# A minibinder against a Haloferax ester cyclase

The target was an ester cyclase from Haloferax, possibly a single domain of the protein. Its site combined hydrophobic side chains from a helix and neighbouring loops with exposed backbone and charged residues. All structures here were computed, and every statement about binding came from a prediction of the interface rather than a measurement.

Target sequence: MDPIPTAEMKATVRHVEEAVWNGRDPAAFDELATDDFVMHDPMGDRGVDGAREMVQAVLDGTPDLEFTVDDLFAAGDRVAVRYTLEGTNEAPSYLTAEPTGNHWQSSGITIYRFEGDRIAEQWDAFDYFGTMRQLGLIPSEAETDAEGSAGAPA

Starting binder, 68 residues: MSEFEKFLAKVLKEAGLEGNSTKRKREYLKVFFEKFKEQVKKSGNKKLKKISLDIAVRFGKIIALNVP

Modelled complex:
């Protein structure tokens, strides 16, 4: 299927990202996805339902979440977006049944592959590890070094 | 086998690192696992109980692949 113009693909991506994150409407993506849509993510491949659930979990835990498009460009049937997510974990979500109160800011890159005017595939590279560190779910480098070198408190 | 050792084995298997853990990987995974257990206790029966061992293993895999 011939791709739509790259300007239209970029506009579609910018619009849906804004609606999903800043508009807090994860379902906005559903109508853009093809029937066989796949999201490739470090947490595993998902369909549109799984993608929506992941977004909802982030939104649930982060009432003040902000999403920023840092770069947006297209070539052929692909659109690439580099973005920043930022907010404070002030509500419960996955792994934070008791909210941490920690502010976090993390970046990522998503590449979307279009078929016509719909999205058939995406590849996500989000910084889950850095986010977990900011939320206190894993040791910081300073904590690990102190425990290893001191053996006991200084 | 302890609960942590069962978790660690599953994480390493799913990460393709069976039998290849380091002290640093174990330290990071141990901290994460203990925090996960505390969150499960605190959640009670609420909607947050849908955080499952499968979800914990997926985050564990992220840790294992990012810690040398």
């Amino acid at each position: 299927m011939d791709p739509i113009p790259t300007a239209e693909m970029k506009a579609t991506v910018r619009h849906v990202e804004e609606a999903v994150w800043n508009g807090r409407d994860p379902a906005a993506f559903d109508e853009l996805a093809t029937d066989d849509f796949v999201m490739h993510d470090p947490m595993g491949d998902r369909g549109v339902d799984g993608a929506r659930e992941m977004v909802q979990a982030v939104l649930d835990g982060t009432p003040d979440l902000e999403f920023t498009v840092d770069d947006l460009f297209a070539a052929g049937d692909r659109v690439a977006v580099r973005y920043t997510l930022e907010g404070t974990n002030e509500a419960p979500s996955y792994l934070t049944a008791e909210p941490t109160g920690n502010h976090w800011q993390s970046s990522g890159i998503t590449i979307y592959r279009f078929e016509g005017d719909r999205i058939a595939e995406q590849w996500d590279a989000f910084d889950y590890f850095g986010t977990m560190r900011q939320l206190g779910l894993i040791p910081s480098e300073a904590e690990t070094d102190a425990e290893g070198s001191a053996g006991a408190p200084a | 086998m302890s609960e942590f050792e069962k978790f660690l084995a599953k994480v390493l298997k799913e990460a393709g690192l069976e039998g290849n853990s380091t002290k640093r990987k174990r330290e990071y995974l141990k901290v994460f696992f203990e925090k996960f257990k505390e969150q499960v206790k605190k959640s009670g029966n609420k909607k947050l109980k849908k955080i499952s061992l499968d979800i914990a293993v997926r985050f564990g895999k992220i840790i294992a692949l990012n810690v040398p």

The binder faced the site with its second and third helices. Each variant added mutations to the running best, initially the starting design.

## The hydrophobic face and its borders

Variant 1 combined p.Tyr28Val and p.Lys35Met in helix 2, where the tyrosine had touched target Phe129, Ile138 and Pro139, and the lysine Gly136 and Leu137. Predicted affinity fell steeply, and the binder could not be placed reliably. Valine probably covered less surface than the ring, though either mutation could have been responsible.

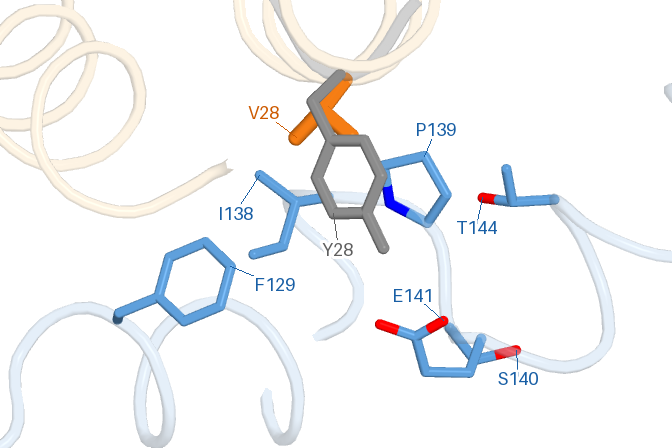
Binder p.Tyr28Val overlaid on the earlier pose, with the old side chain gray, the new one orange and target residues, including Phe129, Ile138 and Pro139, blue. The close-ups each come from a single predicted structure, whose polar contacts are dashed; the text goes by what most predictions agree on, which may be fewer bonds.

Variant 2 paired p.Ile51Leu, at a helix 3 position without a lasting contact, with p.Val67Leu, in the tail against target Phe129. Computed binding went far down. No dependable complex emerged to explain why such conservative changes cost so much.

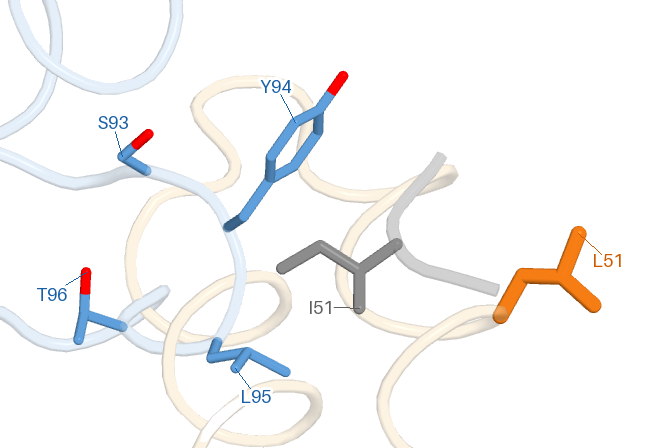
Binder p.Ile51Leu overlaid on the earlier pose, near target Tyr94, Leu95 and Thr96.

Variant 3 carried p.Phe32Met in helix 2 and p.Ile63Val in helix 3. Both old residues had touched target Met132, with the phenylalanine also reaching Leu95 and the isoleucine Ile138. The pair was expected to hurt badly. Its placement was uncertain, perhaps because both replacements removed hydrophobic bulk.

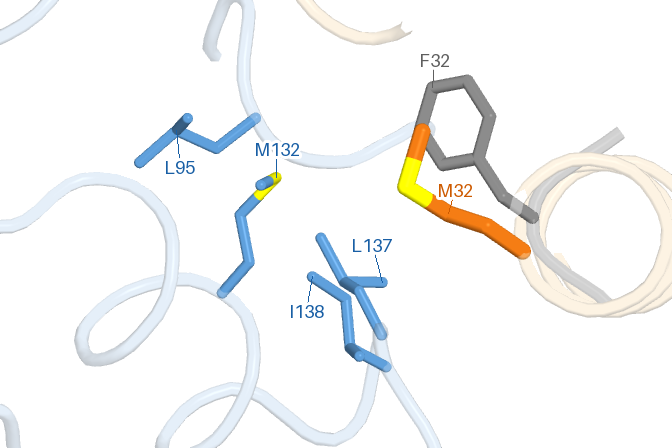
Binder p.Phe32Met with target Leu95, Met132, Leu137 and Ile138.

In variant 4, p.Arg24Ile changed a helix 2 residue that grazed target Thr144, and p.Ile63Phe enlarged the one against Met132 and Ile138. The predicted effect was strongly negative, with no trustworthy binding mode. Alongside variant 3, this hinted that binder position 63 needed isoleucine's size and shape, although neither variant isolated it.

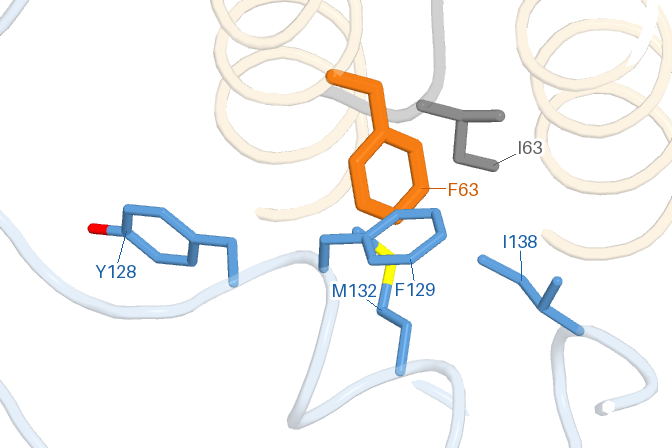
Binder p.Ile63Phe with target Tyr128, Phe129, Met132 and Ile138.

Variant 5 introduced p.Phe32Tyr, facing target Leu95 and Met132, and p.Arg58Lys in helix 3. The arginine had lain against target Met43 and hydrogen-bonded to its backbone, close to the similarly charged Arg46. Predicted affinity fell sharply. The complex was too uncertain to interpret, but burying a new hydroxyl among nonpolar groups may have been costly.

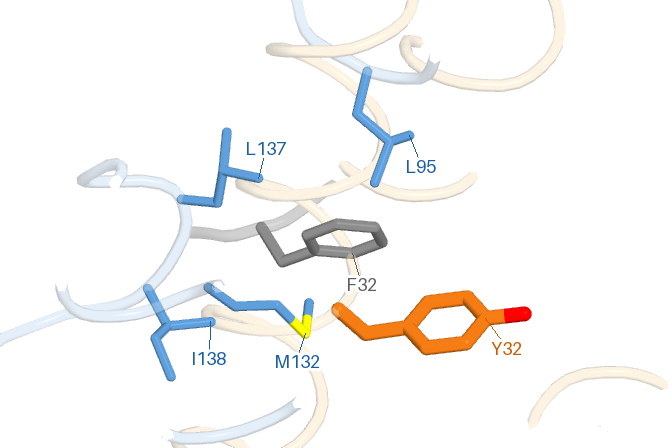
Binder p.Phe32Tyr overlaid on the earlier pose, near target Leu95, Met132 and Leu137.

Variant 6 combined p.Arg58Lys, beside target Met43, with p.Leu48Phe, at a helix 3 position lacking a regular partner. Computed binding went up, and this became the running best. Binder Phe48 reached target Ala97, while binder Lys58 stayed against Met43 without the hydrogen bond. The added ring contact plausibly helped. The result also cast suspicion on the tyrosine in variant 5, unless Phe48 was masking a cost of the lysine.

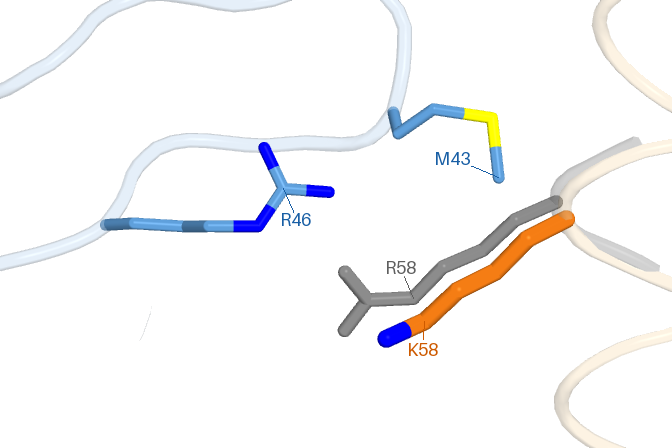
Binder p.Arg58Lys with target Met43 and Arg46.

## The acidic edge and the methionine patch

Variant 7 made p.Glu27Lys in helix 2, where the glutamate had sat near target Glu147, and p.Ile51Asn, where the isoleucine had come to touch target Ala97. Predicted affinity rose, and both mutations were carried forward. Binder Lys27 formed a salt bridge with Glu147, probably turning repulsion into attraction, while Asn51 made no lasting contact. Other shifts may have mattered too: binder Lys47 paired with target Glu53, binder Phe48 reached target Tyr94 and Leu95, and binder Phe32 lost packing.

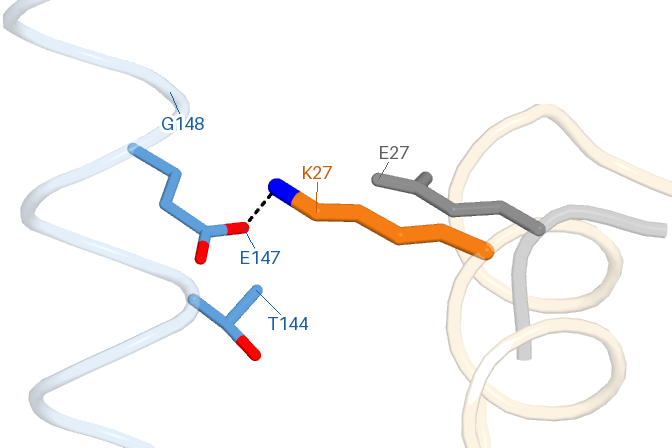
Binder p.Glu27Lys with target Thr144, Glu147 and Gly148.

Variant 8 joined p.Lys35Arg, beside target Gly136 and Leu137, to p.Phe59Glu, whose helix 3 ring had rested among target Met43, Leu95 and Met132. These were expected to hurt severely, and no reliable arrangement was found. Placing a carboxylate in that hydrophobic patch was the likelier cause.

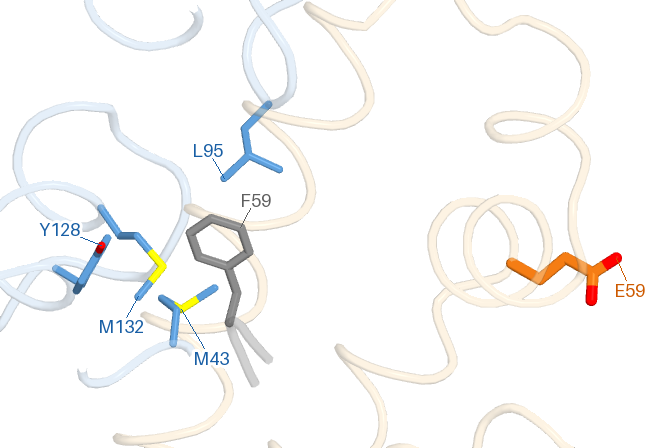
Binder p.Phe59Glu overlaid on the earlier pose, among target Met43, Leu95, Tyr128 and Met132.

Variant 9 put p.Phe59Met against the same patch and p.Leu53Phe at a helix 3 position outside the interface. The predicted effect was positive, and both entered the running best. Binder Met59 kept the ring's partners, and Phe53 stayed off the target. Binder Lys35 gained a hydrogen bond to the target's Gly136 backbone, while binder Gln39 lost one to that of Glu98. Flexible methionine may have let the helices settle better, though an indirect contribution from Phe53 remained possible.

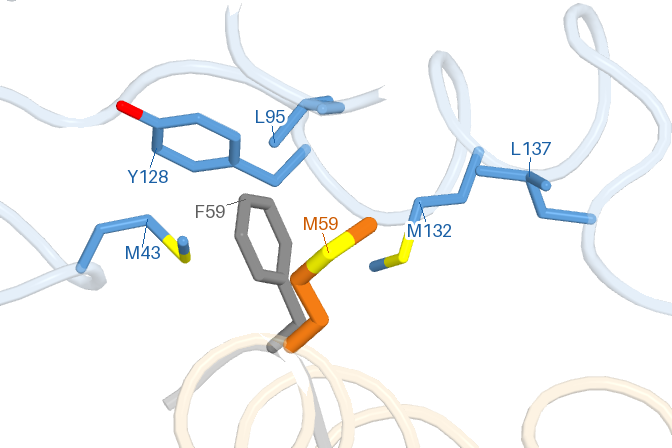
Binder p.Phe59Met with target Met43, Leu95 and Met132.

## The target loops around Ala97 and Met43

Variant 10 contained p.Gln39His in helix 2 and p.Asn66Val in helix 3. The glutamine had touched target Thr96 and hydrogen-bonded to the Ala97 backbone, and the asparagine had rested on Phe129. Computed binding went down sharply. Both replacements kept their packing partners, but histidine lacked the hydrogen bond, which may explain part of the loss.

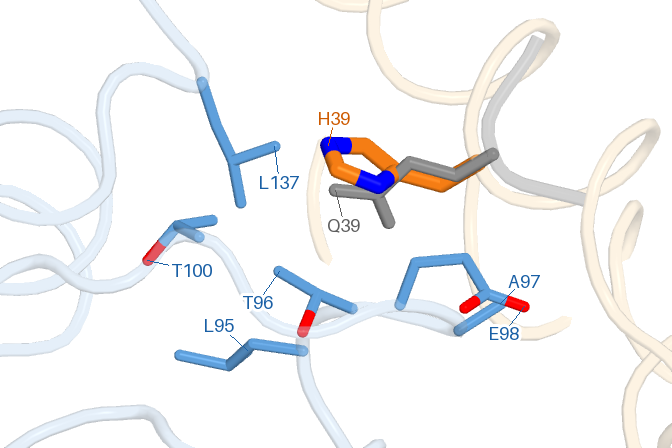
Binder p.Gln39His with target Thr96, Ala97 and Glu98.

In variant 11, p.Lys42Ala shortened a helix 2 residue touching target Glu98, and p.Lys58Phe replaced one touching Met43. Predicted affinity fell a long way. Alanine lost the contact, whereas the new ring spread over target Met43, Tyr94, Leu95 and Tyr128. Helix 2 gained interactions with target Glu141 but lost others with Phe129, Gly136 and Ile138, suggesting that the extra packing came with a poorer overall fit.

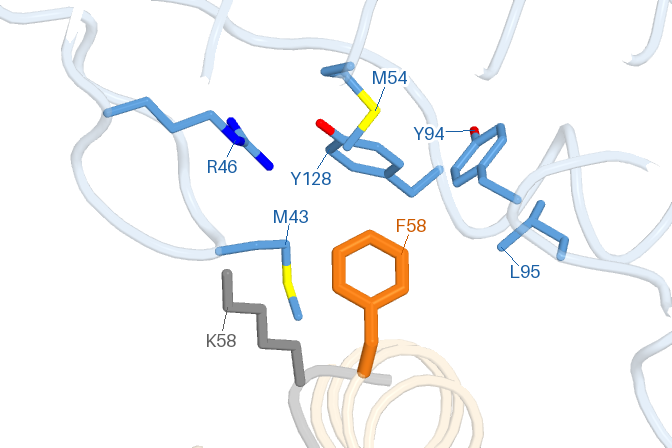
Binder p.Lys58Phe with target Met43, Tyr94, Leu95 and Tyr128.

Variant 12 applied p.Lys27Arg at the salt bridge to target Glu147 and p.Gln39Thr at the contact with Thr96 and Ala97. The predicted effect was negative. Both the salt bridge and the backbone hydrogen bond survived, but binder Ser43 left target Ala97 and binder Phe48 left Thr96. The shorter threonine may have changed how this loop was held.

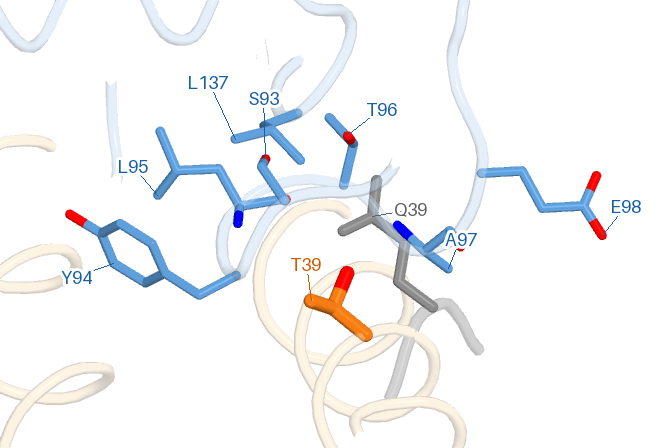
Binder p.Gln39Thr with target Leu95, Thr96, Ala97 and Glu98.

Variant 13 brought p.Met59Leu to the patch of target Met43, Leu95 and Met132, and p.Asn66Gln to the Phe129 contact. Computed binding went down. Both new residues retained those partners, yet binder Phe48 lost target Thr96 and Ala97. Branched leucine perhaps seated helix 3 differently, but the glutamine could also have contributed.

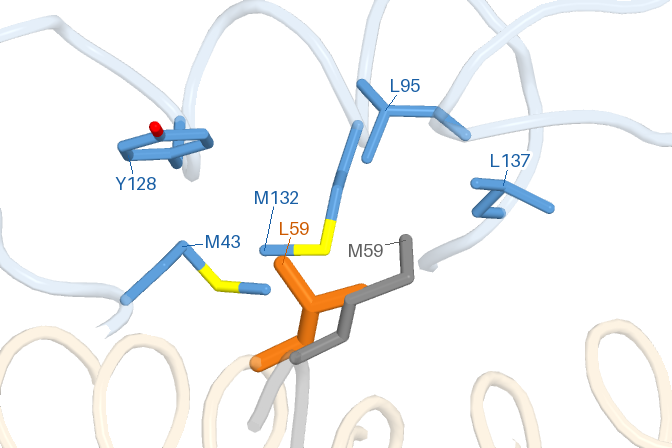
Binder p.Met59Leu with target Met43, Leu95 and Met132.

Variant 14 coupled p.Phe32Gln, where the ring now only brushed target Leu137 and Ile138, with p.Lys58Tyr, beside Met43. The combination was expected to hurt greatly. The binder shifted, its glutamine meeting target Pro139 and its new tyrosine Met43 and Leu95, while its Tyr28 lost Phe129 and Ile138. As in variant 11, a ring at position 58 may have displaced useful packing elsewhere.

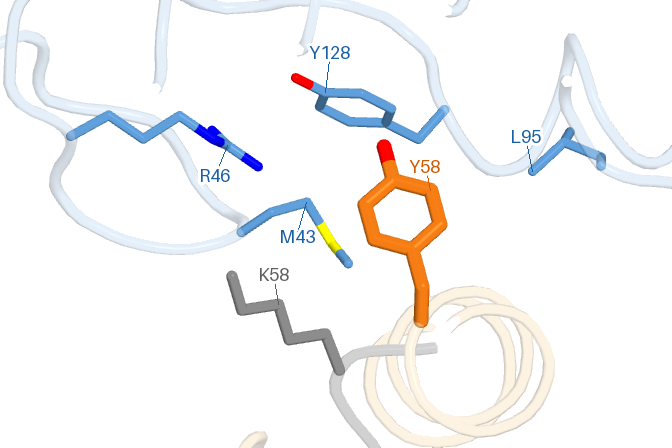
Binder p.Lys58Tyr with target Met43, Arg46, Leu95 and Tyr128.

## The rim and the surface around target Phe129

Variant 15 made two helix 2 mutations, p.Lys27Glu at the salt bridge to target Glu147 and p.Phe36Trp at a glancing contact with Leu95. Predicted affinity fell heavily. The glutamate again faced a like charge, and tryptophan only skimmed target Tyr94 and Leu95. This mirrored variant 7 and supported a preference for positive charge at binder position 27.

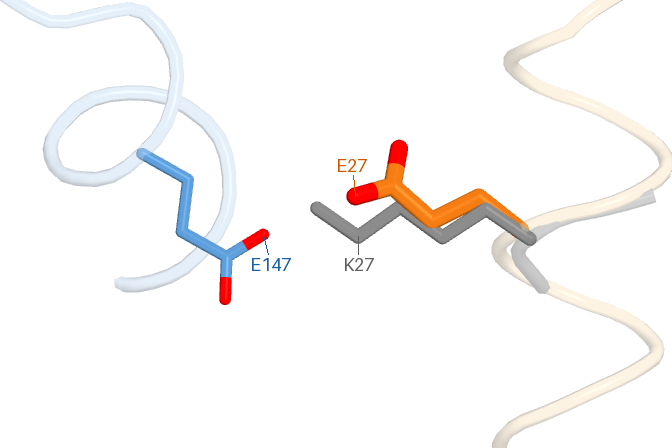
Binder p.Lys27Glu with target Glu147.

Variant 16 comprised p.Ile62Tyr and p.Val67Thr. The helix 3 isoleucine had nestled among target Pro42, Met43, Tyr128, Phe129 and Met132, and the valine had touched Phe129. The predicted effect was severely negative, leaving the binder's position unresolved. Tyrosine was probably too large for that enclosed spot, and threonine added polarity to a nonpolar contact.

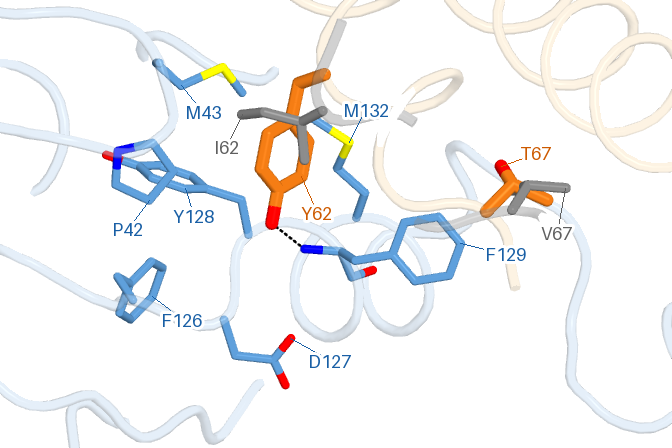
Binder p.Ile62Tyr and p.Val67Thr with target Pro42, Met43, Tyr128, Phe129 and Met132.

In variant 17, p.Lys27His altered the partner of target Glu147, and p.Tyr28Phe the ring against Phe129, Ile138, Pro139 and Thr144. Computed binding went down steeply. Histidine touched Glu147 without a salt bridge, and phenylalanine kept only Ile138 and Pro139. Losing the charge, the hydroxyl or both could have accounted for the decline.

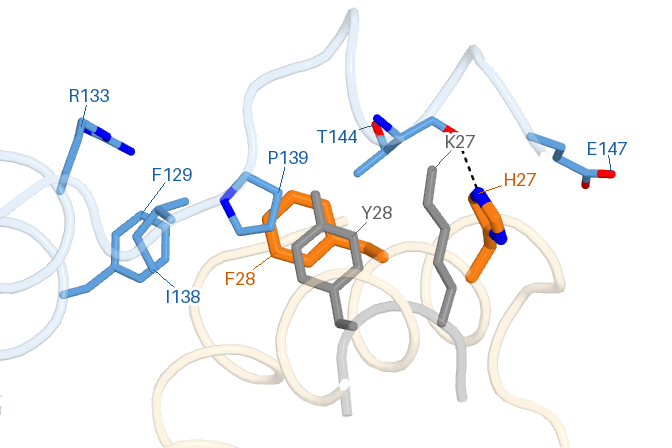
Binder p.Tyr28Phe and p.Lys27His with target Phe129, Ile138, Pro139, Thr144 and Glu147.

Variant 18 paired p.Phe48Leu, where the ring had covered target Leu95, Thr96 and Ala97, with p.Pro68Asn at the binder's unengaged C terminus. Together they were expected to hurt considerably. Leucine reached only Ala97 and asparagine found no stable partner, so the missing ring was the more plausible cause, consistent with variant 6.

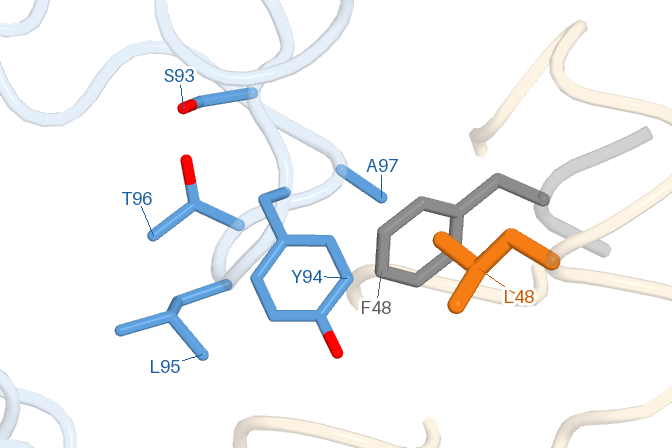
Binder p.Phe48Leu with target Leu95, Thr96 and Ala97.

Variant 19 combined p.Phe32Tyr, at the light contact with target Leu137 and Ile138, and p.Asn66Gln, against Phe129. Predicted affinity fell sharply. Tyrosine pressed against target Met132, Leu137 and Ile138, and glutamine kept Phe129, but binder Lys35 lost its hydrogen bond to target Gly136. The larger side chain may have nudged helix 2 out of place, although neither mutation was tested alone.

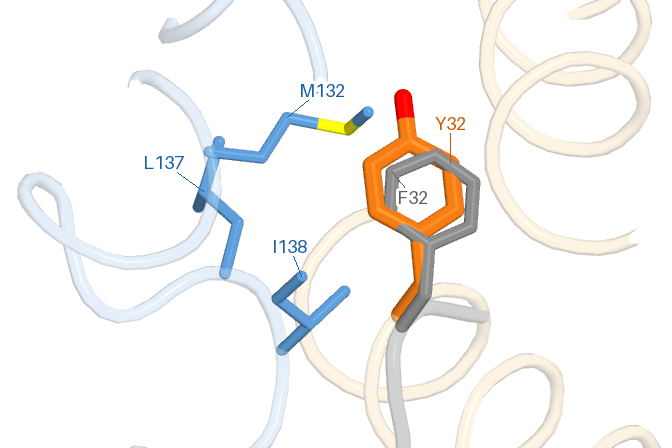
Binder p.Phe32Tyr with target Met132, Leu137 and Ile138.

## The whole interface

Variant 9 was the overall best, with a confidently modelled interface and predicted binding far above that of the start. It carried p.Glu27Lys, p.Leu48Phe, p.Ile51Asn, p.Leu53Phe, p.Arg58Lys and p.Phe59Met.

Final binder: MSEFEKFLAKVLKEAGLEGNSTKRKRKYLKVFFEKFKEQVKKSGNKKFKKNSFDIAVKMGKIIALNVP

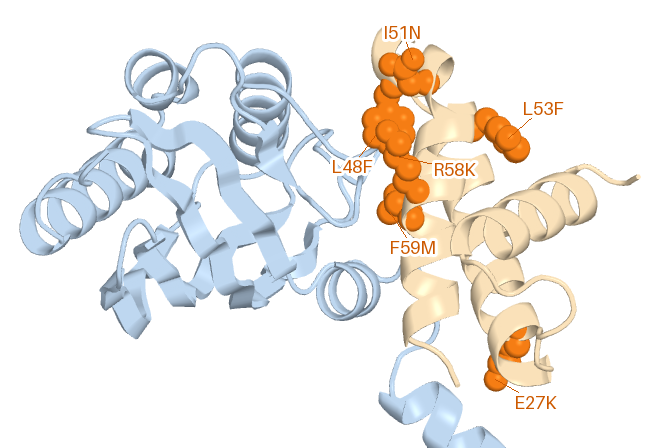
The final complex, with the target pale blue, the binder pale orange and side chains differing from the start as orange spheres.

Because mutations came in pairs, preferences at single positions remained inferences. At the centre, the predictions favored nonaromatic hydrophobic side chains, with binder Met59, Ile62 and Ile63 covering the surface around target Met43, Phe129 and Met132, and binder Asn66 and Val67 flanking Phe129. Rings suited the sides, where binder Tyr28 joined Val31 against target Ile138 and Pro139, and binder Phe48 lay along target Leu95 to Ala97.

At the rim, the predictions favored a lysine at binder position 27 opposite target Glu147, and long hydrogen-bond donors, binder Lys35 and Gln39, reaching the backbone of target Gly136 and Ala97. They disfavored designs with an acid at binder position 27 or 59, a ring at 58, 62 or 63, or any tested replacement of Phe32, and they did not reward extra local packing when the hold on the target's loops weakened.